# Fitting a nanobody to a PqqD family protein

A surface that mixes greasy side chains with charged and polar ones poses two problems at once. A binder must cover the nonpolar atoms closely, yet compensate any polar group that it strips of water. The target here, a PqqD family protein from Terasakiella pusilla, presents such a surface, built mostly from loops and helices.

The target sequence is: MSIQESSVILRSDHVLSTEIDDEVVLMHTKNGQYYGLDAISGYIWQKLEAPILVSDLFSQLIQEYQEEEERIRLDSLRLLDKMLTSKLIEIKD

The starting nanobody (VHH), 115 residues long, is: QVQLQESGGGLVQAGGSLRLSCAASGSISSSHQITWYRQAPGKQREWVATMIKSRQLYYASSVEGRFTLSRDNAKNTVYLQMNSLKPEDTAVYYCNLLYYAKDYWGQGTQVTVSS

Co-folded model of the target and the binder:
């Protein structure tokens, strides 16, 4: 399953987060895996505090980072797919 | 451009109910995402409930089955009906509106649930 701009995504209930030296560190409580997030992935994680429509998340990223829009969309989709595969986030509907 | 005002908070006994309102200064369209958060003293802000596309409703597991989102487009108001309240629900409740990549926040309304 891949994430589309029409998808709604949210954090998994089985992930704990903390911040160590300005980096977000996640731990999945069901598989025991740890994930260190880079700055962009950490920003995305913060925006997932509540469920969000992916197209709205991209609009926020485009406004925040002042980068080329298509690059932001492509890179963000790849990051979200990684989070989904690692079971850090879930797709609803 | 959009201003939000929460109301309906107060003191209630455990097991009781409250309805929070979030009134918007402008029209609320189906494109808006509406979210309630809460924050108890000394704790991180916690997601409570979200409405996407005016019909997709999502609830945090701690409140599911007890809290219900609804909206009244004629009044530009979103409601959070809170039933079977517990002392753990004590917090300042904040309404958030996401529109065109902009977050709009109310100032919060205090809910206190006594045992």
């Amino acid at each position: 399953m891949s994430i589309q701009e029409s998808s709604v995504i949210l954090r998994s209930d089985h992930v704990l987060s903390t911040e160590i030296d300005d980096e977000v560190v996640l731990m999945h409580t069901k598989n025991g895996q740890y994930y260190g997030l880079d700055a962009i992935s950490g920003y995305i994680w913060q925006k997932l505090e509540a469920p969000i429509l992916v197209s709205d998340l991209f609009s926020q990223l485009i406004q925040e980072y002042q980068e080329e829009e298509e690059r932001i969309r492509l890179d963000s989709l790849r990051l979200l797919d990684k989070m989904l595969t690692s079971k850090l986030i879930e797709i609803k509907d | 451009q959009v201003q939000l005002q929460e109301s309906g908070g107060g003191l209630v006994q455990a097991g009781g109910s409250l309805r929070l309102s979030c009134a918007a200064s402008g029209s609320i369209s189906s494109s808006h995402q509406i979210t309630w958060y809460r924050q108890a003293p000394g704790k991180q802000r916690e997601w409570v409930a979200t409405m996407i596309k005016s019909r997709q409703l999502y609830y945090a597991s701690s409140v599911e089955g007890r809290f219900t989102l609804s909206r009244d487009n004629a009044k530009n108001t979103v409601y959070l009906q809170m039933n079977s309240l517990k002392p753990e629900d004590t917090a300042v409740y904040y309404c958030n509106l996401l529109y065109y990549a902009k977050d709009y926040w109310g100032q919060g309304t205090q809910v206190t649930v006594s045992s």

Every structure and binding outcome here is computed, and none is measured. Numbering is sequential along each chain and follows no antibody scheme. Residues belong to the binder unless marked as the target's. Each variant is made from, and compared with, the best design so far, called the parent.

## CDR2 and CDR3 against the target's loops and helix

In CDR2, I52 rests against target V8 and I52, while Y58 lies on target V8, P51 and K92. Can I52K/Y58W be regarded as beneficial for engaging the target?

No, it is predicted to be severely detrimental. No reliable bound arrangement emerges, so there are no new contacts to read. A charge among nonpolar groups and an oversized ring are both plausible causes.

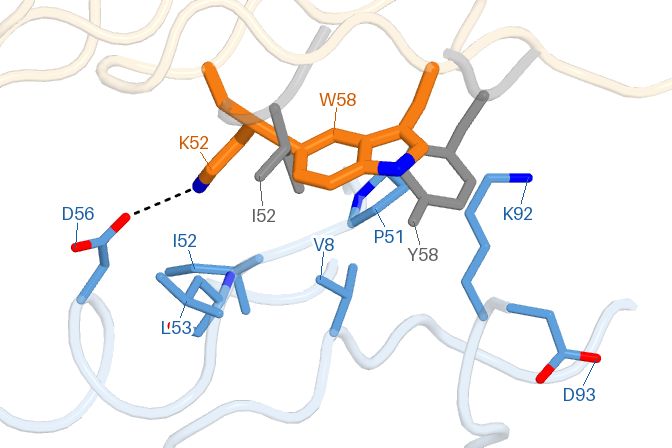
I52K/Y58W is shown with old side chains in gray, new ones in orange and target residues, including V8, P51, I52 and K92, in blue. Only one of the repeated predictions is pictured each time, with dashes for its possible hydrogen bonds; only those that persist from model to model count as bonds in the text.

In CDR3, A101 sits against S59 and Q60 of a target helix. Does A101D help or hurt?

It hurts predicted binding. The aspartate keeps both contacts and adds target Q63, but the extra reach probably fails to repay the cost of partly desolvating a carboxylate.

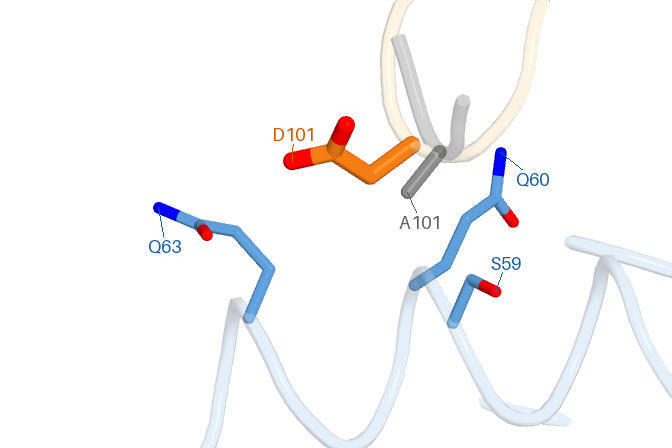
A101D is shown beside target S59, Q60 and Q63.

K53 of CDR2 leans on target L53, and A101 meets target S59 and Q60. Is binding impaired by K53R/A101V?

Not at all; it is predicted to be enhanced, and this variant becomes the parent. R53 forms a salt bridge with target D56, V101 spans target S59, Q60 and Q63, and framework W47 gains target L10. The charge pair, the fuller uncharged packing or both could be responsible.

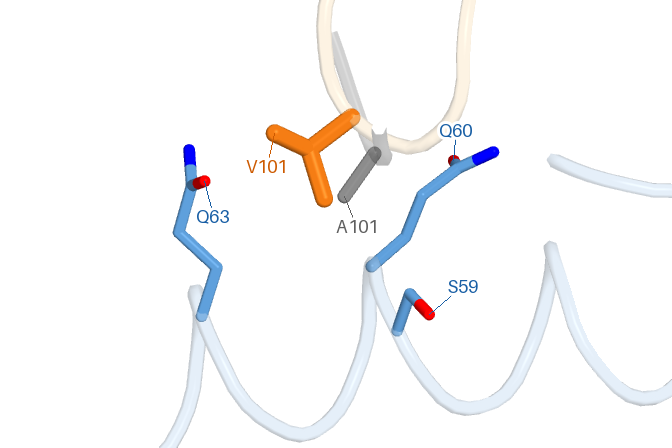
A101V is shown beside target S59, Q60 and Q63.

## Around target A50, P51 and I52

T35 of CDR1 only grazes target A50. In which direction does T35Y push binding?

Downward, in the prediction. The tyrosine covers target A50 and hydrogen-bonds to the backbone of target P51, while R53 and L98 gain contacts with target S6 and D56, respectively. However, Q33 loses its own bond to that proline's backbone, and Y37 leaves target E49 and A50. The large ring seems to displace useful neighbors.

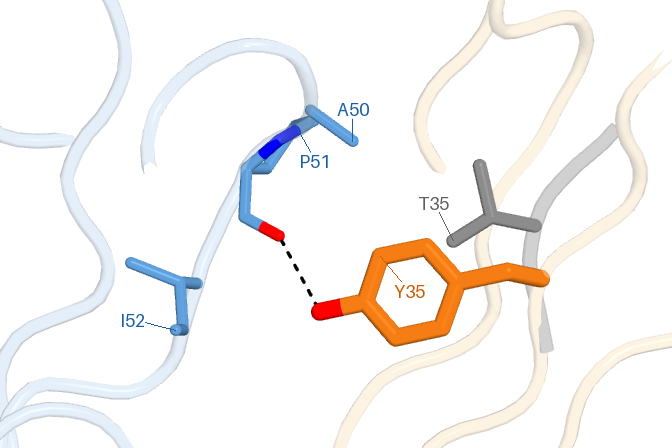
T35Y is shown with target A50, P51 and I52.

The parent's I52 nestles among target V8, P51 and I52, and V101 lies along target S59, Q60 and Q63. Can I52L/V101P be considered beneficial?

No, it is computed to be highly detrimental. L52 merely brushes target V8, P101 retains only target Q63, and T50 loses target P51. Packing thins at both mutated sites, so this variant cannot apportion the blame.

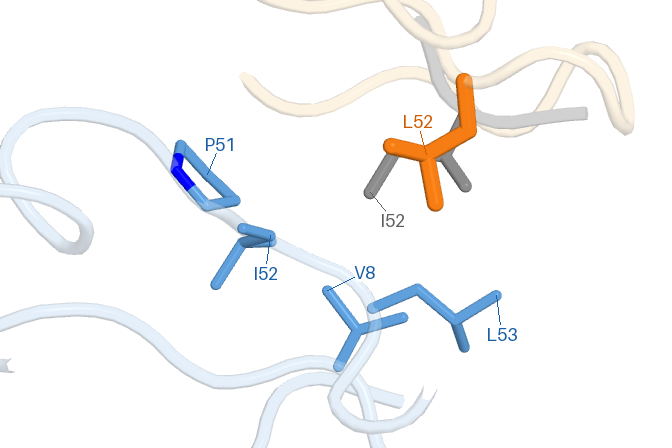
I52L is shown with target V8, P51, I52 and L53.

L98 of CDR3 lightly touches target I52 and Q60, while binder I52 contacts target V8, P51 and I52. Does I52L/L98P help or hurt?

It hurts badly in the model, which yields no dependable complex. Leucine branches differently from isoleucine and may fit poorly, or proline may distort CDR3.

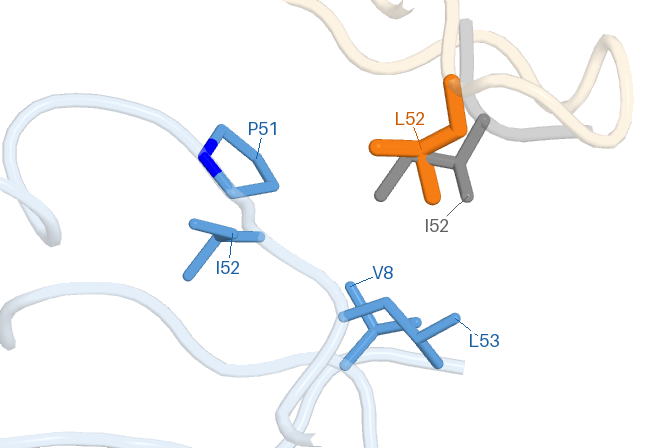
I52L is drawn near target V8, P51, I52 and L53.

T35 skims target A50, and I52 fits against target V8, P51 and I52. Is binding impaired by T35R/I52T?

Yes, predicted binding is greatly impaired, and the nanobody's placement becomes uncertain. Both mutations bring more polarity to a largely nonpolar patch, which may be the reason.

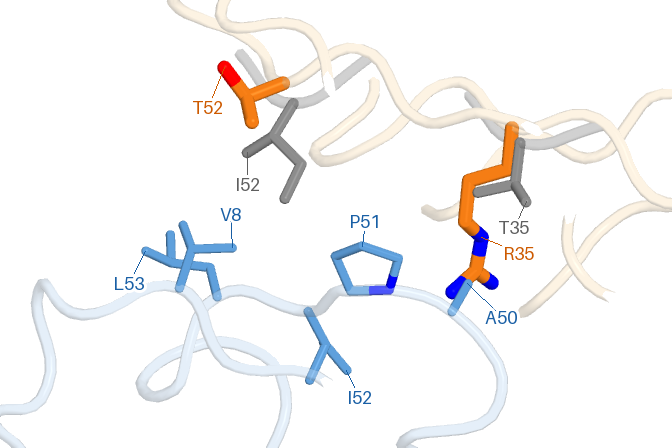
T35R/I52T is laid onto the parent's pose, near target V8, A50, P51 and I52.

T50 of CDR2 touches target P51, which Y58 also covers along with target V8 and K92. In which direction does T50M/Y58W push binding?

Sharply downward, by prediction, with no trustworthy docking. Two enlarged side chains may crowd the same proline, although neither is tested alone.

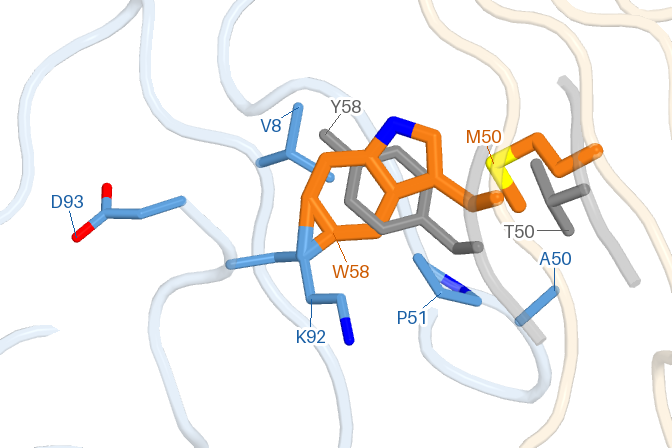
T50M/Y58W is shown with target V8, A50, P51, K92 and D93.

## The flanks at target K92 and Q60

Y58 contacts target V8, P51 and K92, and V101 contacts target S59, Q60 and Q63. Can Y58V/V101T be regarded as beneficial?

No, it is predicted to be inconsequential, and the parent stays. V58 loses target V8 but holds the other two. T101, shaped much like valine, keeps its helix contacts and hydrogen-bonds to target Q63. Q56 also bonds to the backbone of target K92, and R53 meets target L53. These gains may offset the lost ring.

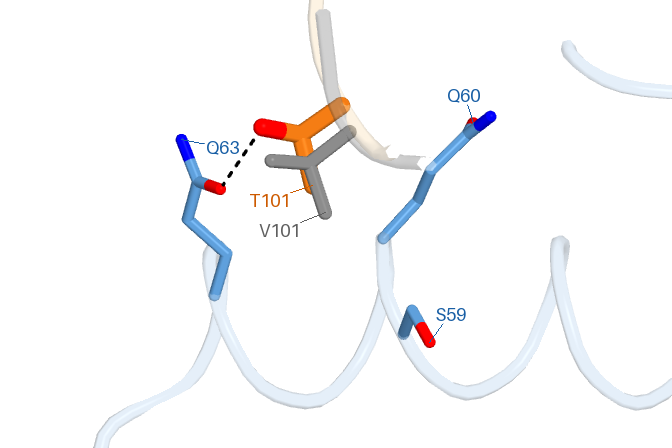
V101T is shown beside target S59, Q60 and Q63.

Y58 covers target V8, P51 and K92, whereas L98 hardly reaches target I52 and Q60. Does Y58D/L98F help or hurt?

It hurts modelled binding greatly, leaving no credible complex. Aspartate is probably a poor cover for valine and proline, and the bulk of phenylalanine may contribute.

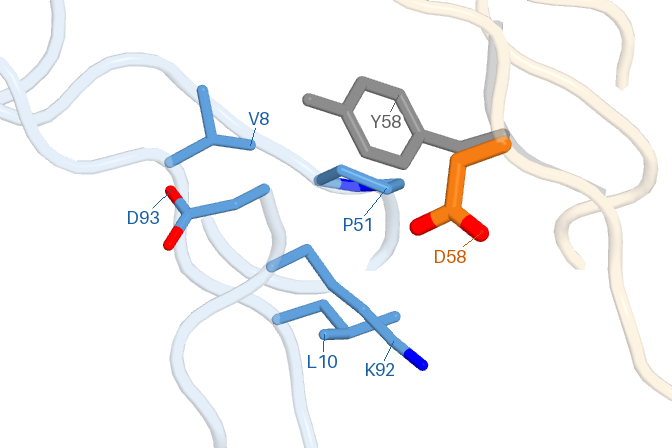
Y58D is laid onto the parent's pose, near target V8, L10, P51, K92 and D93.

Is binding impaired by Y58R alone, which replaces the ring lying on target V8, P51 and K92?

Yes, it is predicted to be severely impaired, with no well-defined binding mode. Here the loss traces to one position. A positive charge likely suits neither the nonpolar patch nor the neighboring target K92.

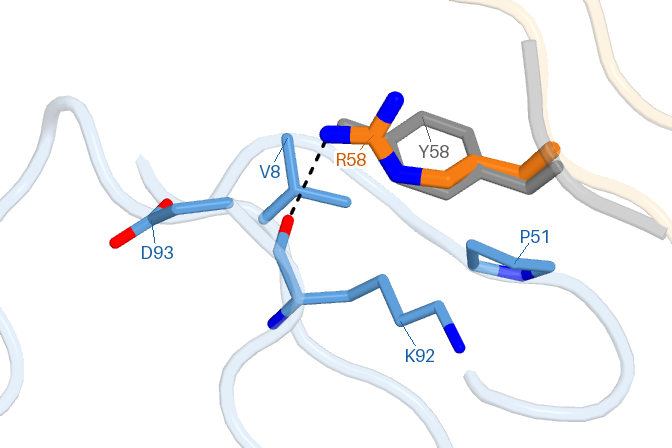
Y58R is shown with target V8, P51, K92 and D93.

Y100 of CDR3 makes only glancing contact with target D56 and Q60. In which direction does Y100T push binding?

Nowhere; predicted binding stays about level, and the parent is retained. T100 hydrogen-bonds to target Q60 through its own backbone. The ring appears to contribute little in this parent.

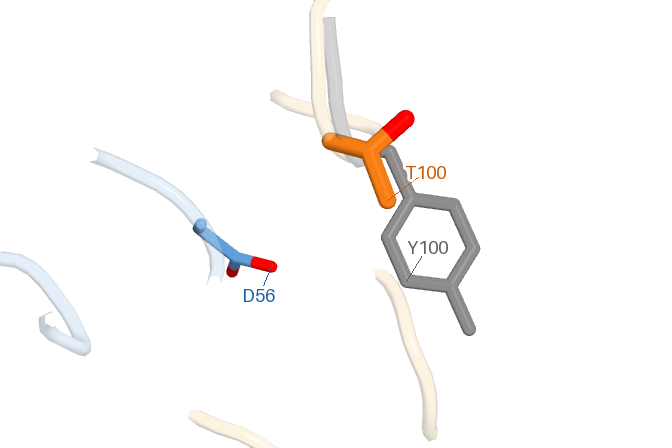
Y100T is shown with target D56.

## CDR1 and the helix at target D56

S31 of CDR1 has no lasting target contact, while R53 pairs with target D56. Can S31D/R53G be counted as beneficial?

No, it is computed to be detrimental. Neither new residue holds the target, the salt bridge disappears, and binder I52 loses target P51 and I52. Removing arginine, and perhaps loosening CDR2 with glycine, is the likelier cause, but S31D cannot be excluded.

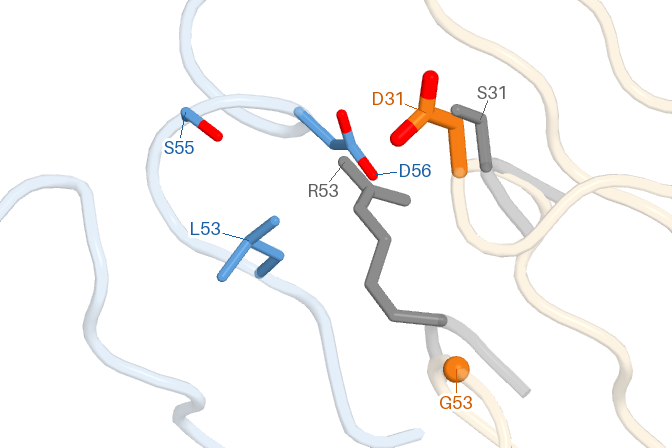
S31D/R53G is shown with target L53, S55 and D56.

S30, also in CDR1, makes no consistent contact with the target. Does S30D help or hurt?

It helps predicted binding, and this variant becomes the parent. D30 itself has no steady partner, but H32 now rests on and hydrogen-bonds to target D56. R53 adds target L53, while T50 loses target P51. The effect looks indirect, perhaps a shift in the shape of CDR1, though the contacts do not show how.

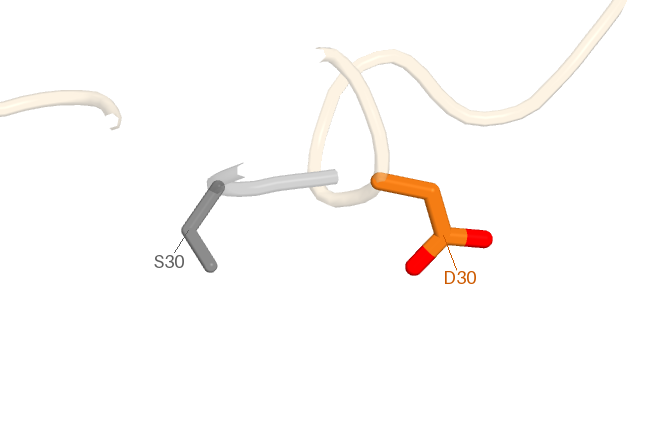
S30D is shown with the old binder laid onto the new pose and no target residue close enough to draw.

## CDR3 on the helix, with CDR2 alongside

V101 still spans target S59, Q60 and Q63. Is binding impaired by V101P?

Yes, heavily, according to the prediction. P101 reaches only target Q63, H32 lets go of target D56, and R53 leaves target L53. Proline restricts the backbone and lacks an amide hydrogen, so it may reshape CDR3 and disturb the other loops' seating.

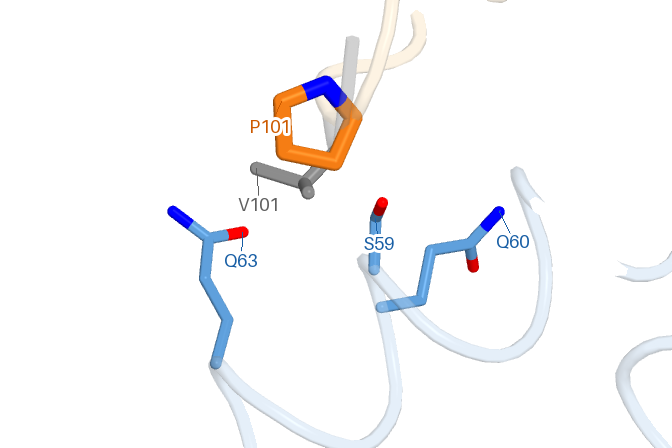
V101P is shown beside target S59, Q60 and Q63.

K102 has no stable target contact, unlike its neighbor V101 on target S59, Q60 and Q63. In which direction does V101P/K102R push binding?

Steeply downward, in the model. R102 finds no partner, and P101 keeps only target Q63. T50 regains target P51, but the same H32 and R53 contacts vanish. The conservative swap evidently cannot make up for the proline.

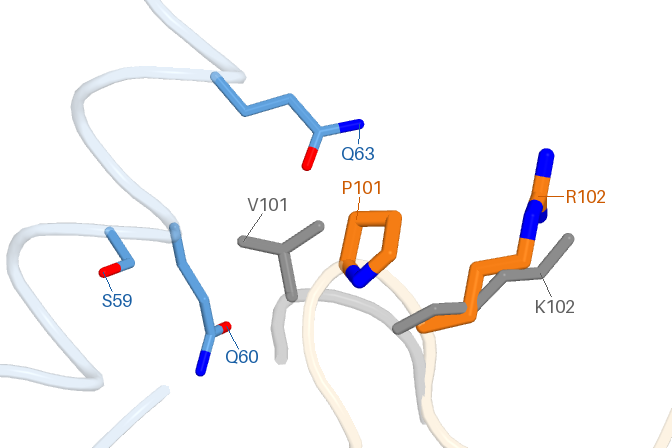
V101P/K102R is shown beside target S59, Q60 and Q63.

Q56 of CDR2 brushes target V8 and D93, and V101 holds target S59, Q60 and Q63. Can Q56S/V101P be regarded as beneficial?

No, it is predicted to be strongly detrimental. S56 has no steady contact, and P101 touches only target Q63. Y100 gains a hydrogen bond to the backbone of target S59, but H32 and R53 suffer the same losses as before. Proline alone could account for this outcome.

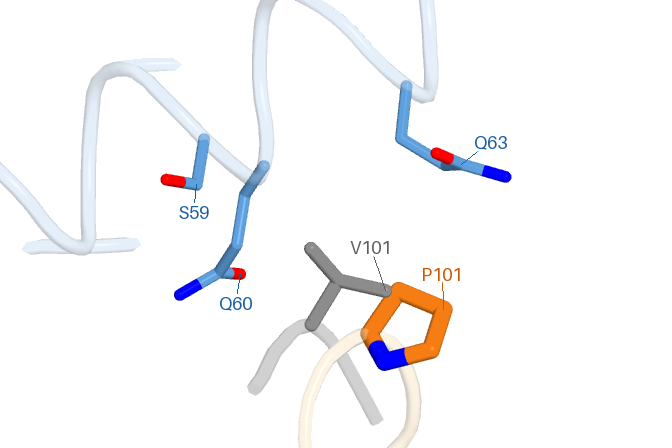
V101P is drawn near target S59, Q60 and Q63.

In this parent, Y100 rests on target S59, and I52 on target V8, P51 and I52. Does I52V/Y100Q help or hurt?

It hurts computed binding. V52, one carbon shorter, keeps only target V8; Q100 makes no lasting contact; and H32 loses target D56. Reduced packing at either mutated site could explain the decline.

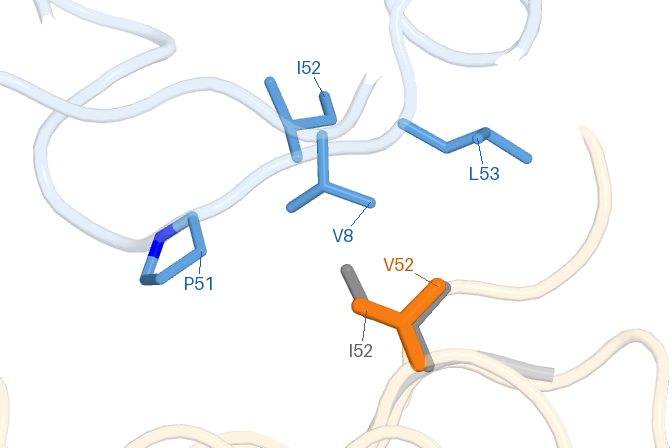
I52V is shown with target V8, P51, I52 and L53.

S54 of CDR2 has no regular target partner, while V101 meets target S59, Q60 and Q63. Is binding impaired by S54G/V101P?

Yes, it is predicted to be greatly impaired. G54 gains no contact, P101 retains only target Q63, and H32 leaves target D56. R53 keeps target L53 this time, suggesting that the proline's penalty does not depend on losing that contact.

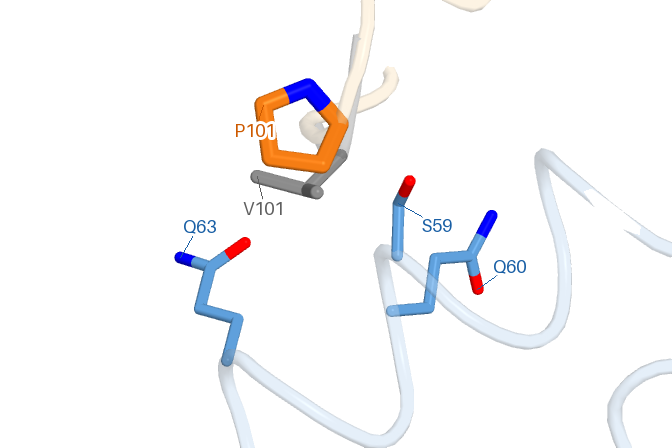
V101P appears with target S59, Q60 and Q63.

## The whole interface

The best design carries S30D/K53R/A101V and is predicted to bind far better than the starting nanobody, through a confidently modelled interface.

Its sequence is: QVQLQESGGGLVQAGGSLRLSCAASGSISDSHQITWYRQAPGKQREWVATMIRSRQLYYASSVEGRFTLSRDNAKNTVYLQMNSLKPEDTAVYYCNLLYYVKDYWGQGTQVTVSS

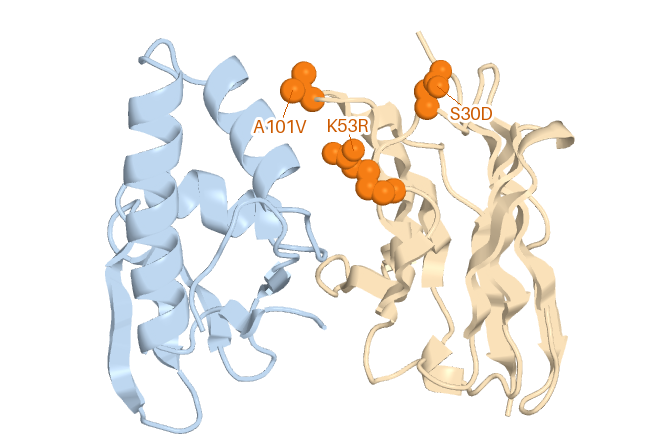
The final complex shows the target in pale blue and the binder in pale orange, with the S30D/K53R/A101V side chains as orange spheres.

The predictions favor a nonpolar cover over target V8 and P51, supplied by binder W47, I52 and Y58. Around it, Q33 bonds to the backbone of target P51, Y37 lies on target E49 and A50, and R45 pairs with target E49, although Q33, Y37, R45 and W47 are never varied. Isoleucine is the safest choice at 52: every variant replacing it fares worse, though always with a second mutation. At 58, tyrosine provides packing and, in the final model, a hydrogen bond to target D93. Valine is tolerated there alongside V101T.

Along the target helix, the predictions favor R53 and H32 as partners for target D56, with aspartate at 30 apparently helping indirectly. Position 101 suits a small, branched, uncharged side chain, such as valine or perhaps threonine.

They disfavor proline or aspartate at 101, arginine at 58 and tyrosine at 35, each harmful alone. Tryptophan or aspartate at 58 and glycine at 53 are suspect on the weaker evidence of paired mutations. Overall, the modelled target prefers closely fitted, uncharged packing at the center and complementary polar groups at the rim.